The target is a bacterial nuclear transport factor 2 family protein.

Target sequence: MPPPKDAVAPLSTGGKEAYKVNLDEATRLATRHQDTYNGDFERYGDLYAEDYEGYRPGQGTSSGKAEMLALEQRATSACPDRKTKVLRVLAGEGAWFGIEELWEGTNTGGDEMFGSPGTKVAVYAFTLYEVKDGRFARAIVWTGRPHPGDGIRG

Starting antibody Fv, with VH and VL each numbered sequentially: VH: EVQLVESGGDLVKPGGSLKLSCAASGFTFRLFSMSWVRQTPDKRLEWVATILNYGGLTYYPDTVKGRFTISRDNAKNTLYLQMSSLKSEDTAMYYCTRLDPPWFDGPQIMDYWGQGTSVTVSS VL: NIMMTQSPSSLAVSAGEKVTMNCKSSQSLSGKFFKANKLAWYQQKPGQSPKLLIYWVSNRYSGVPDRFTGSGSGTDFTLTISSVQTEDLAVYYCHQSKLDLRWTFGGGTKLEIK

Predicted starting complex, target first:
């Protein structure tokens, strides 16, 4: 049995059973992720634990919180109009939940990672998050190939 | 061509203060996190400070926390290190470094280093 | 903090010889889910600043000759130069970047050419 974990809402004191992320809580976390990323990016890092560790199996790489924030800032600078949209939320096992999302932007910043300057980019992603103390502590991220911004929508 | 040019190193007395600068060119400065790394007289390398390209977040080892402040001016393509309460242990060559975190999970590594600026703290 | 220990502290070889130098971390550089180890090697030639040589254990940085190879995992890492050239005279440093920008370097291995 895993140790108890705190919920997303402000913590109460006392002993806790093993924490689970039900669909309602997963949806609130997914919405906070989407809305903060899209409309309050200066606060985006607050969603993540200080010991955050993200893994990308497709690339065989990992990122801590500082690396993840640096990558997201680069993406934001390249595509200032970028937005993410949560397409699907799945309640997971224990403190884990899943998000399918569509990230879109236009490479007006001319970053070669997004192709030619001015290119519209759409990326589907699926992320499993583990929640600890109301913040994302771990993630497993699958990113699809970038494609034109008129791609498939959920 | 990427260039990092440090300046401001000097001889100072213990307890003194000094501000280092690093002029960056050949790349879009605001896209990159930046660090300071120092090399002591015995040739050991020590990480000193990092400032992210995100939110101005800063990180320091315990050896300098509270005494050193890293900052950046993206309009001037310049990185700074404000040092105070200097000690003899702070004597070193101070290097400005660039961190390269490419999209799609490339490495966050110190891919370019300046030539350094020398700081000597002696009574 | 993660301590990085390099050995030997120095060595001297003739051009064309194979060289191996070691780096050991006080904690595993592997993550819970991840086997990727955030271990880099830097080369510092006399009178120059350090330059990135190898990142994430075994990936050569752009322009690095293929005689340089990195290997290892967990706590034990190795830099190998298959056929040392005179321009390889340098101090070699390993570096870990596992913990939230609490980065540490090894003490260096000085390579001299006889």

Every structure and every shift in binding described here comes from prediction, not measurement.

## Variant 1: VH P102A

With VH P102A, the binder is predicted to hold the target less tightly than the starting design, our first template. Replacing proline with alanine may loosen CDR-H3, but neither design settles into a reliable pose, so contacts cannot explain the result.

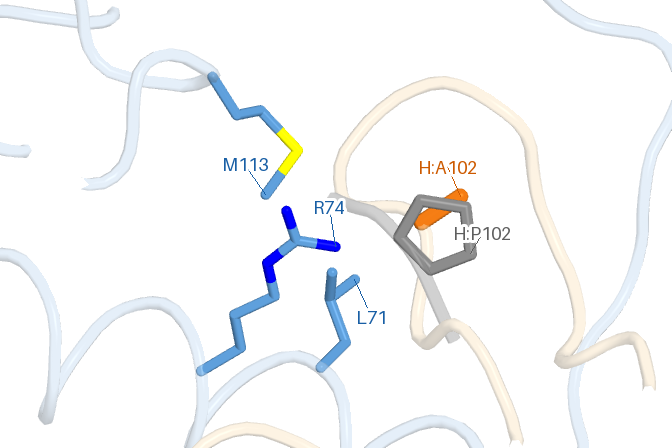
VH P102A, with the old side chain in gray, the new one in orange, and target Leu71, Arg74 and Met113 in blue. In every panel, a dashed line is a polar contact in that particular model; the discussion ignores those that don't recur across predictions.

## Variant 2: VH D100W and W103E

Next come VH D100W and W103E, which together hurt predicted binding. CDR-H3 trades an acid for a large aromatic ring at one position and does the reverse at the other. The binder's placement remains uncertain, and neither change can be blamed alone.

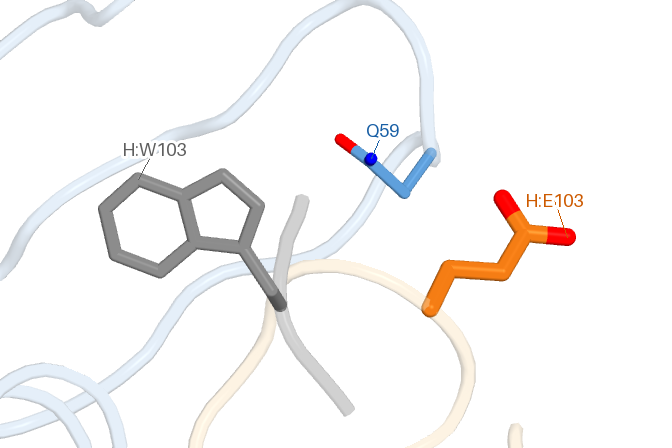
VH W103E near target Gln59, with the old binder laid onto the new pose.

## Variant 3: VH N53H and W103L

The computed affinity of the VH N53H and W103L variant declines relative to the template. An imidazole replaces an amide in CDR-H2, while the CDR-H3 side chain stays hydrophobic but shrinks. Both variants lacking VH Trp103 fare worse, hinting that its ring matters, though each has a second change and neither offers trustworthy contacts.

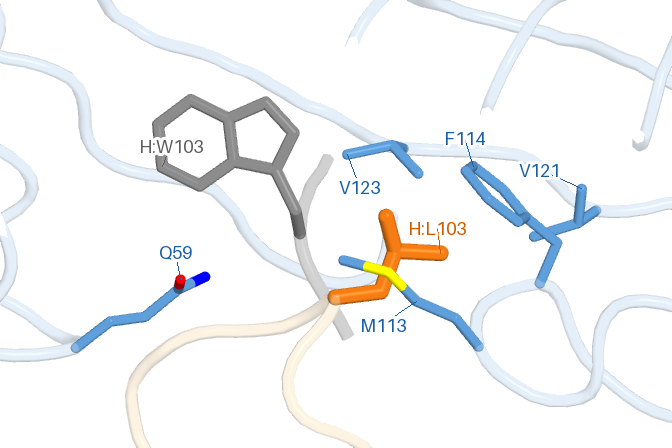
VH W103L near target Gln59, Met113, Phe114 and Val123, with the old binder laid onto the new pose.

## Variant 4: VH L52P and N53S

Given VH L52P and N53S, the binder is expected to bind worse. Proline restricts the CDR-H2 backbone and serine shortens the neighboring polar side chain. Either could be costly, but there is still no dependable pose to judge from, and the starting design remains the template.

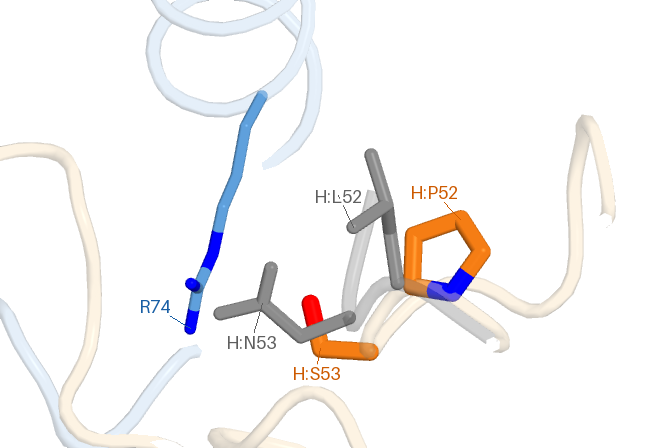
VH L52P and N53S near target Arg74, with the old binder laid onto the new pose.

## Variant 5: VH T28R and G55K

With VH T28R and G55K, the modelled binder far outperforms the template, and a credible pose emerges. In CDR-H1, VH Arg28 hydrogen-bonds to the backbone of target Gly109. In CDR-H2, VH Lys55 lies against target Glu42 and hydrogen-bonds to its backbone.

Long, positively charged side chains are well suited to reaching backbone carbonyls, and these two may pin the binder at separate sites. Their individual shares are unknown. Both changes enter the template.

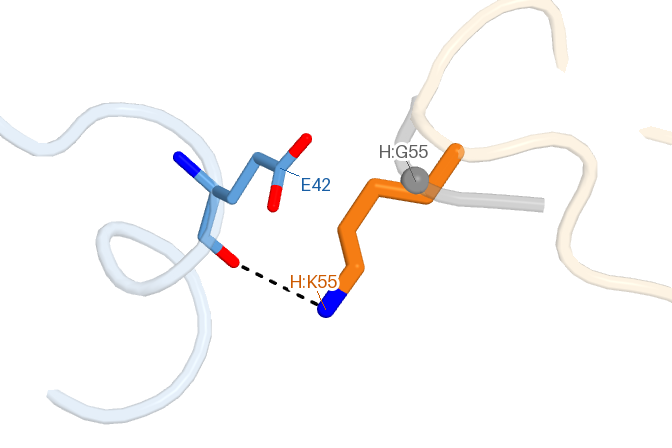
VH G55K beside target Glu42.

## Variant 6: VH Y59F

The sequence containing VH Y59F is predicted to bind more loosely. VH Tyr59, in CDR-H2, only grazes target Ala66, whereas phenylalanine rests against it. Contacts also form with target Thr61 and Tyr55, but VH Gln108 leaves target Glu67. That loss or the missing hydroxyl may matter, although the contacts give no clear explanation.

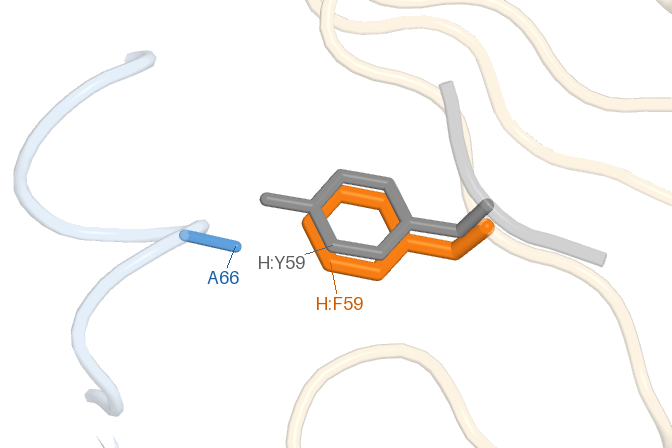
VH Y59F beside target Ala66.

## Variant 7: VL K32Y

With VL K32Y, the modelled binder appears to bind far less tightly. VL Lys32, in CDR-L1, hardly meets target Glu53, while the tyrosine bonds to it through its own backbone and leans on target Arg138. VL Phe33 also gains contacts with target Tyr55 and Ile140. These gains do not explain the drop; removing a positive charge near target Glu53 is one possible cause.

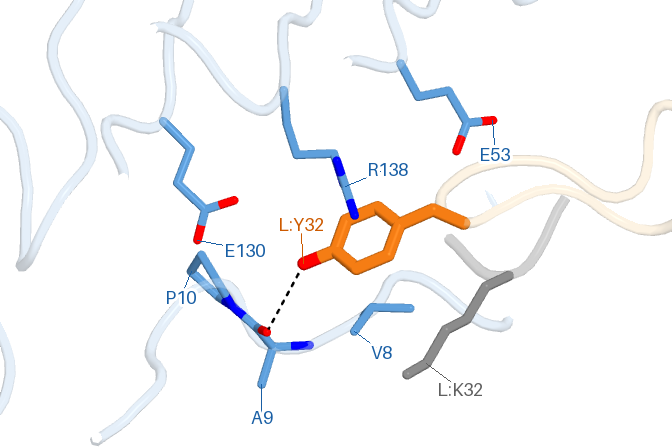
VL K32Y with nearby target residues, including Glu53, Glu130 and Arg138.

## Variant 8: VH Y54V and G106Q

Pairing VH Y54V with G106Q badly hurts predicted binding, and the pose becomes unreliable. In the template, VH Tyr54 of CDR-H2 nestles against target Phe41, Leu69 and Gln73 and hydrogen-bonds to the target backbone at Phe41, Glu42 and Gly45. Valine has neither the reach nor the hydroxyl for that job.

VH Gly106 only brushes target Gln59, but a glutamine there could crowd or reshape CDR-H3, so either change may be responsible.

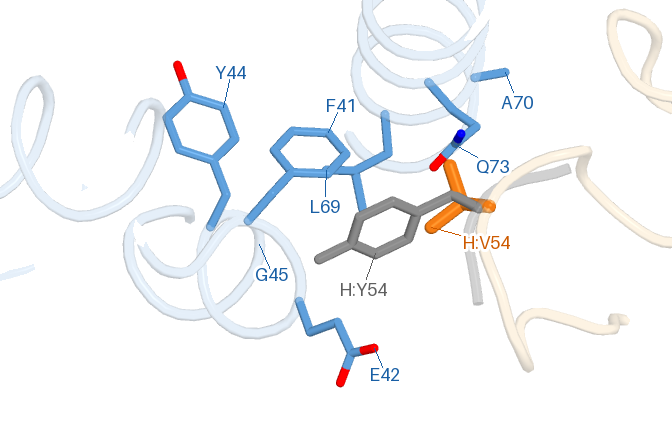
VH Y54V among target residues including Phe41, Glu42, Gly45, Leu69 and Gln73.

## Variant 9: VL F34T and L99Q

In silico, the affinity of the VL F34T and L99Q variant falls below the template's. VL Phe34 in CDR-L1 covers target Glu53, Tyr55, Arg138 and Ile140, and threonine keeps only Tyr55. In CDR-L3, VL Leu99 touches target Glu53, whereas glutamine finds no lasting partner. Both polar replacements give up contact, which plausibly accounts for the decline.

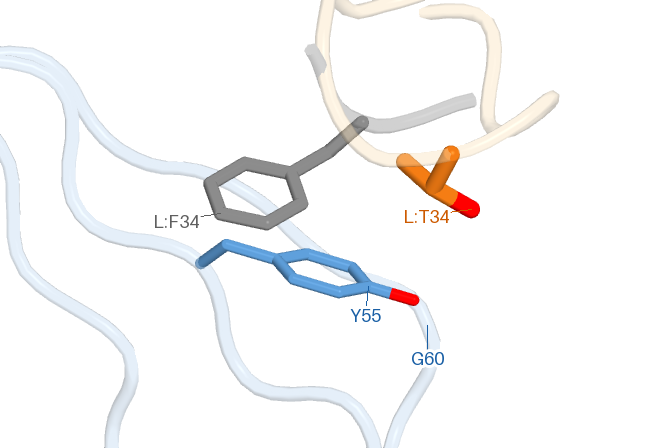
VL F34T near target Tyr55 and Gly60, with the old binder laid onto the new pose.

## Variant 10: VH M110K and VL L99Y

If the binder is given VH M110K and VL L99Y, it is expected to bind far better. VH position 110, in CDR-H3, has no stable target contact before or after, and VL Tyr99 gives up the leucine's contact with target Glu53 without a steady replacement.

Instead, the pose shifts. VH Pro101 now meets target Leu71, and VH Trp103 meets target Leu71 and Ala75. In exchange, VH Arg28 and Tyr54 lose hydrogen bonds to target Gly109 and Phe41, respectively, and VH Leu52 leaves target Ala66. The benefit may come from seating CDR-H3 against the hydrophobic face of this target helix. The pair is carried forward, with neither change isolated as the cause.

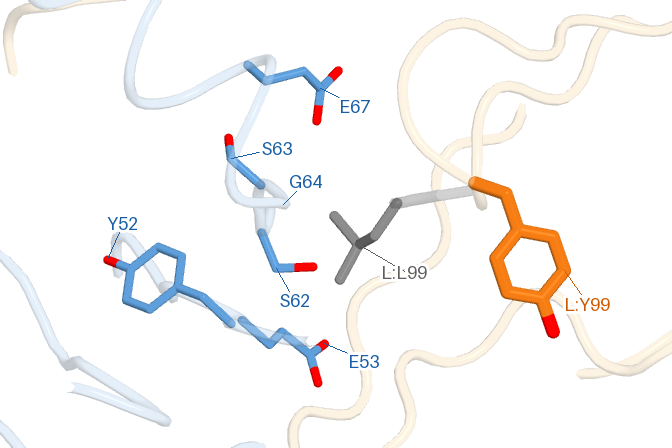
VL L99Y near target residues including Glu53, Ser63, Gly64 and Glu67.

## Variant 11: VH N53Q and VL F34M

Carrying VH N53Q and VL F34M, the binder falls far short of the template in the predictions. Like the asparagine before it, VH Gln53 bonds to the backbone of target Ala70 and touches Ala70 and Gln73. VL Met34, however, only skims target Tyr55, where phenylalanine spans target Glu53, Gly54, Tyr55, Arg138 and Ile140.

Hydrogen bonds from VH Gly106 to target Gly58 and from VL Phe33 to target Glu53 also vanish. Losing the flat ring looks the likelier cause, though it is not tested alone.

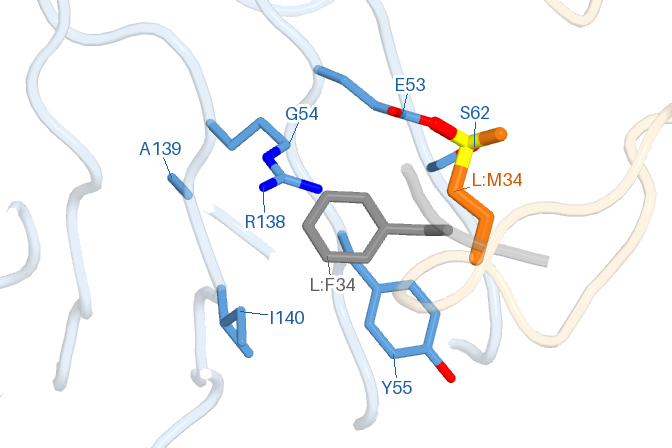
VL F34M with target residues including Glu53, Tyr55, Arg138 and Ile140.

## Variant 12: VH F32E and P102T

The sequence containing VH F32E and P102T binds more loosely in the model. VH Phe32 in CDR-H1 lies against target Arg74, and glutamate scarcely reaches it despite the opposite charge. VH Thr102 swaps proline's packing against target Gln59 for a backbone hydrogen bond.

VH Arg28 and Leu52 regain contacts, but the backbone bond between VH Gly106 and target Gly58 breaks. The lost packing and that bond may outweigh the gains.

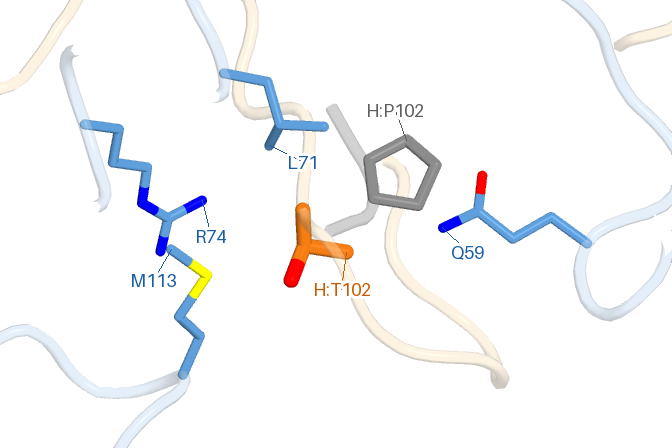
VH P102T near target Gln59, Leu71, Arg74 and Met113.

## Variant 13: VH L31R

With VH L31R, the binder is predicted to bind less tightly. The CDR-H1 leucine sits against target Ser77 and Asp111. Arginine leaves Ser77, forms a salt bridge with Asp111, touches target Arg74 and bonds to the backbone of target Gly109. CDR-H2 gains contacts too, yet VH Gly106 again loses target Gly58. Attractive local chemistry may come at the cost of CDR-H3's fit.

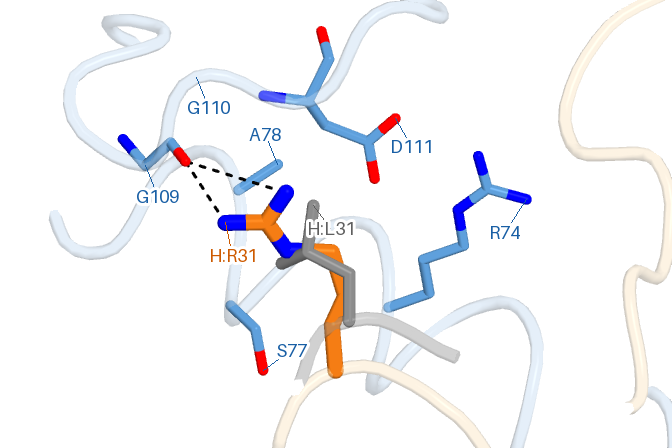
VH L31R among target residues including Arg74, Ser77, Gly109 and Asp111.

## Variant 14: VH N53K

The next change is VH N53K, which greatly hurts computed binding. Lysine loses asparagine's hydrogen bond to the backbone of target Ala70 and lies along target Gln73 and Arg74, where like charges may repel.

VH Lys110 gains a salt bridge with target Glu112, but VH Trp103, Phe104 and Gly106 lose target Thr143, Phe114 and Gly58, respectively. A short, neutral amide seems to suit this spot on the helix.

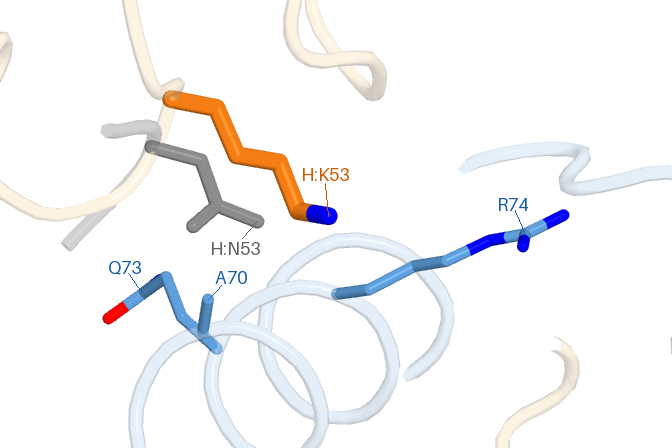
VH N53K beside target Ala70, Gln73 and Arg74.

## Variant 15: VH D100Y

The predicted affinity of the VH D100Y variant drops far below the template's. Aspartate makes only glancing contact with target Arg74, while tyrosine presses against it. Further along CDR-H3, though, VH Trp103 and Asp105 both lose target Thr143, including a hydrogen bond to its backbone. The ring may displace the loop, and it also removes a negative charge near the arginine.

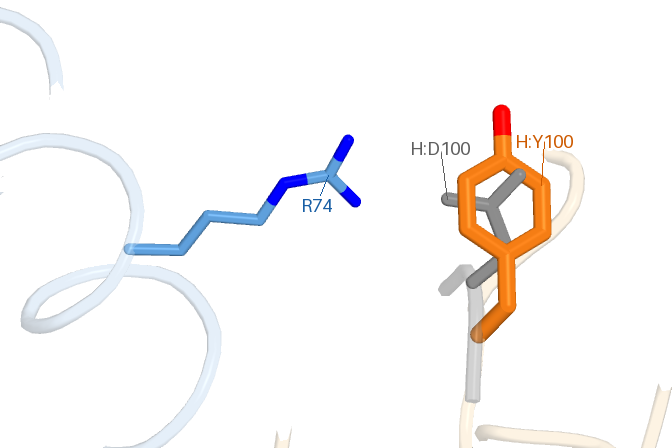
VH D100Y beside target Arg74.

## Variant 16: VH L31Y

Modelled with VH L31Y, the binder performs about like the template. Tyrosine keeps leucine's contacts with target Ser77 and Asp111, adds target Ala78 and Gly109, and hydrogen-bonds to the backbones of Ser77 and Gly109. The extra contacts bring no clear benefit, perhaps because the new bonds merely replace ones to water. The template keeps leucine.

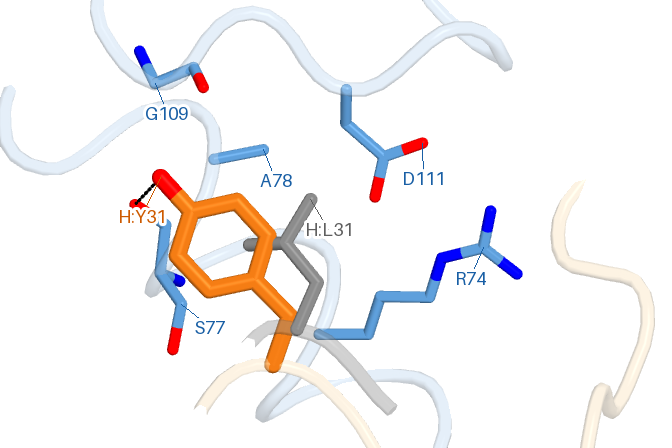
VH L31Y with target Arg74, Ser77, Ala78, Gly109 and Asp111.

## Variant 17: VL K98R

The sequence containing VL K98R is predicted to bind more tightly. Neither lysine nor arginine at this CDR-L3 position keeps a steady hold on the target. Elsewhere, VH Phe104 gains contact with target Thr143, and VL Ala36 with target Ser62. Arginine preserves the charge while offering more hydrogen-bond donors, so it may help indirectly by supporting nearby loops. The change is kept.

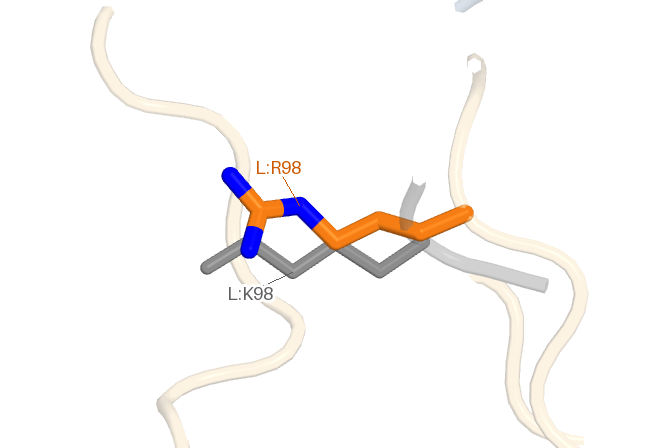
VL K98R, with no target residue close enough to be drawn.

## What this target wants

The best design carries VH T28R, G55K and M110K with VL K98R and L99Y. It is predicted to bind far better than the start, with a confidently modelled interface.

Final sequence: VH: EVQLVESGGDLVKPGGSLKLSCAASGFRFRLFSMSWVRQTPDKRLEWVATILNYKGLTYYPDTVKGRFTISRDNAKNTLYLQMSSLKSEDTAMYYCTRLDPPWFDGPQIKDYWGQGTSVTVSS VL: NIMMTQSPSSLAVSAGEKVTMNCKSSQSLSGKFFKANKLAWYQQKPGQSPKLLIYWVSNRYSGVPDRFTGSGSGTDFTLTISSVQTEDLAVYYCHQSRYDLRWTFGGGTKLEIK

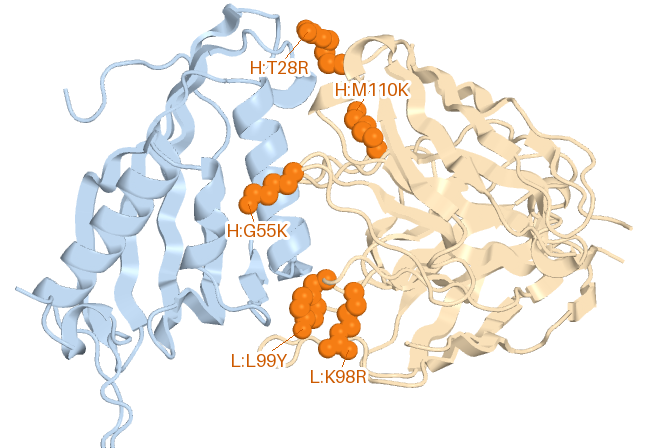
The final complex, with the target in pale blue, the binder in pale orange and side chains that differ from the start as orange spheres.

The predictions favor an interface centered on CDR-H3. A large aromatic, VH Trp103, sits among target Leu71, Ala75, Met113, Phe114 and Val123, with VH Phe104 alongside. A small acid, VH Asp100, forms a salt bridge with target Arg74 in the final model, and VH Pro101 and Pro102 meet target Leu71 and Gln59. VH Asp105 and Gly106 secure the loop through backbone bonds to target Thr143 and Gly58.

Around this core, the models favor aromatic rings at VH Tyr54 and VL Phe34, a short amide at VH Asn53, and long basic side chains at VH 28 and 55 that reach the target backbone. VH 31 accepts leucine or tyrosine. VH Lys110 with VL Tyr99, and VL Arg98, seem to help largely indirectly, although VL Tyr99 does touch target Ser63 and Gly64 in the final model. Several of these preferences rest on paired changes.

The predictions argue against positive charge at VH 31 or 53, bulk at VH 100, tyrosine at VL 32, phenylalanine at VH 59, and replacing the interface's aromatic rings with smaller side chains. They also discourage gaining a local contact at the expense of CDR-H3's hold on the target backbone.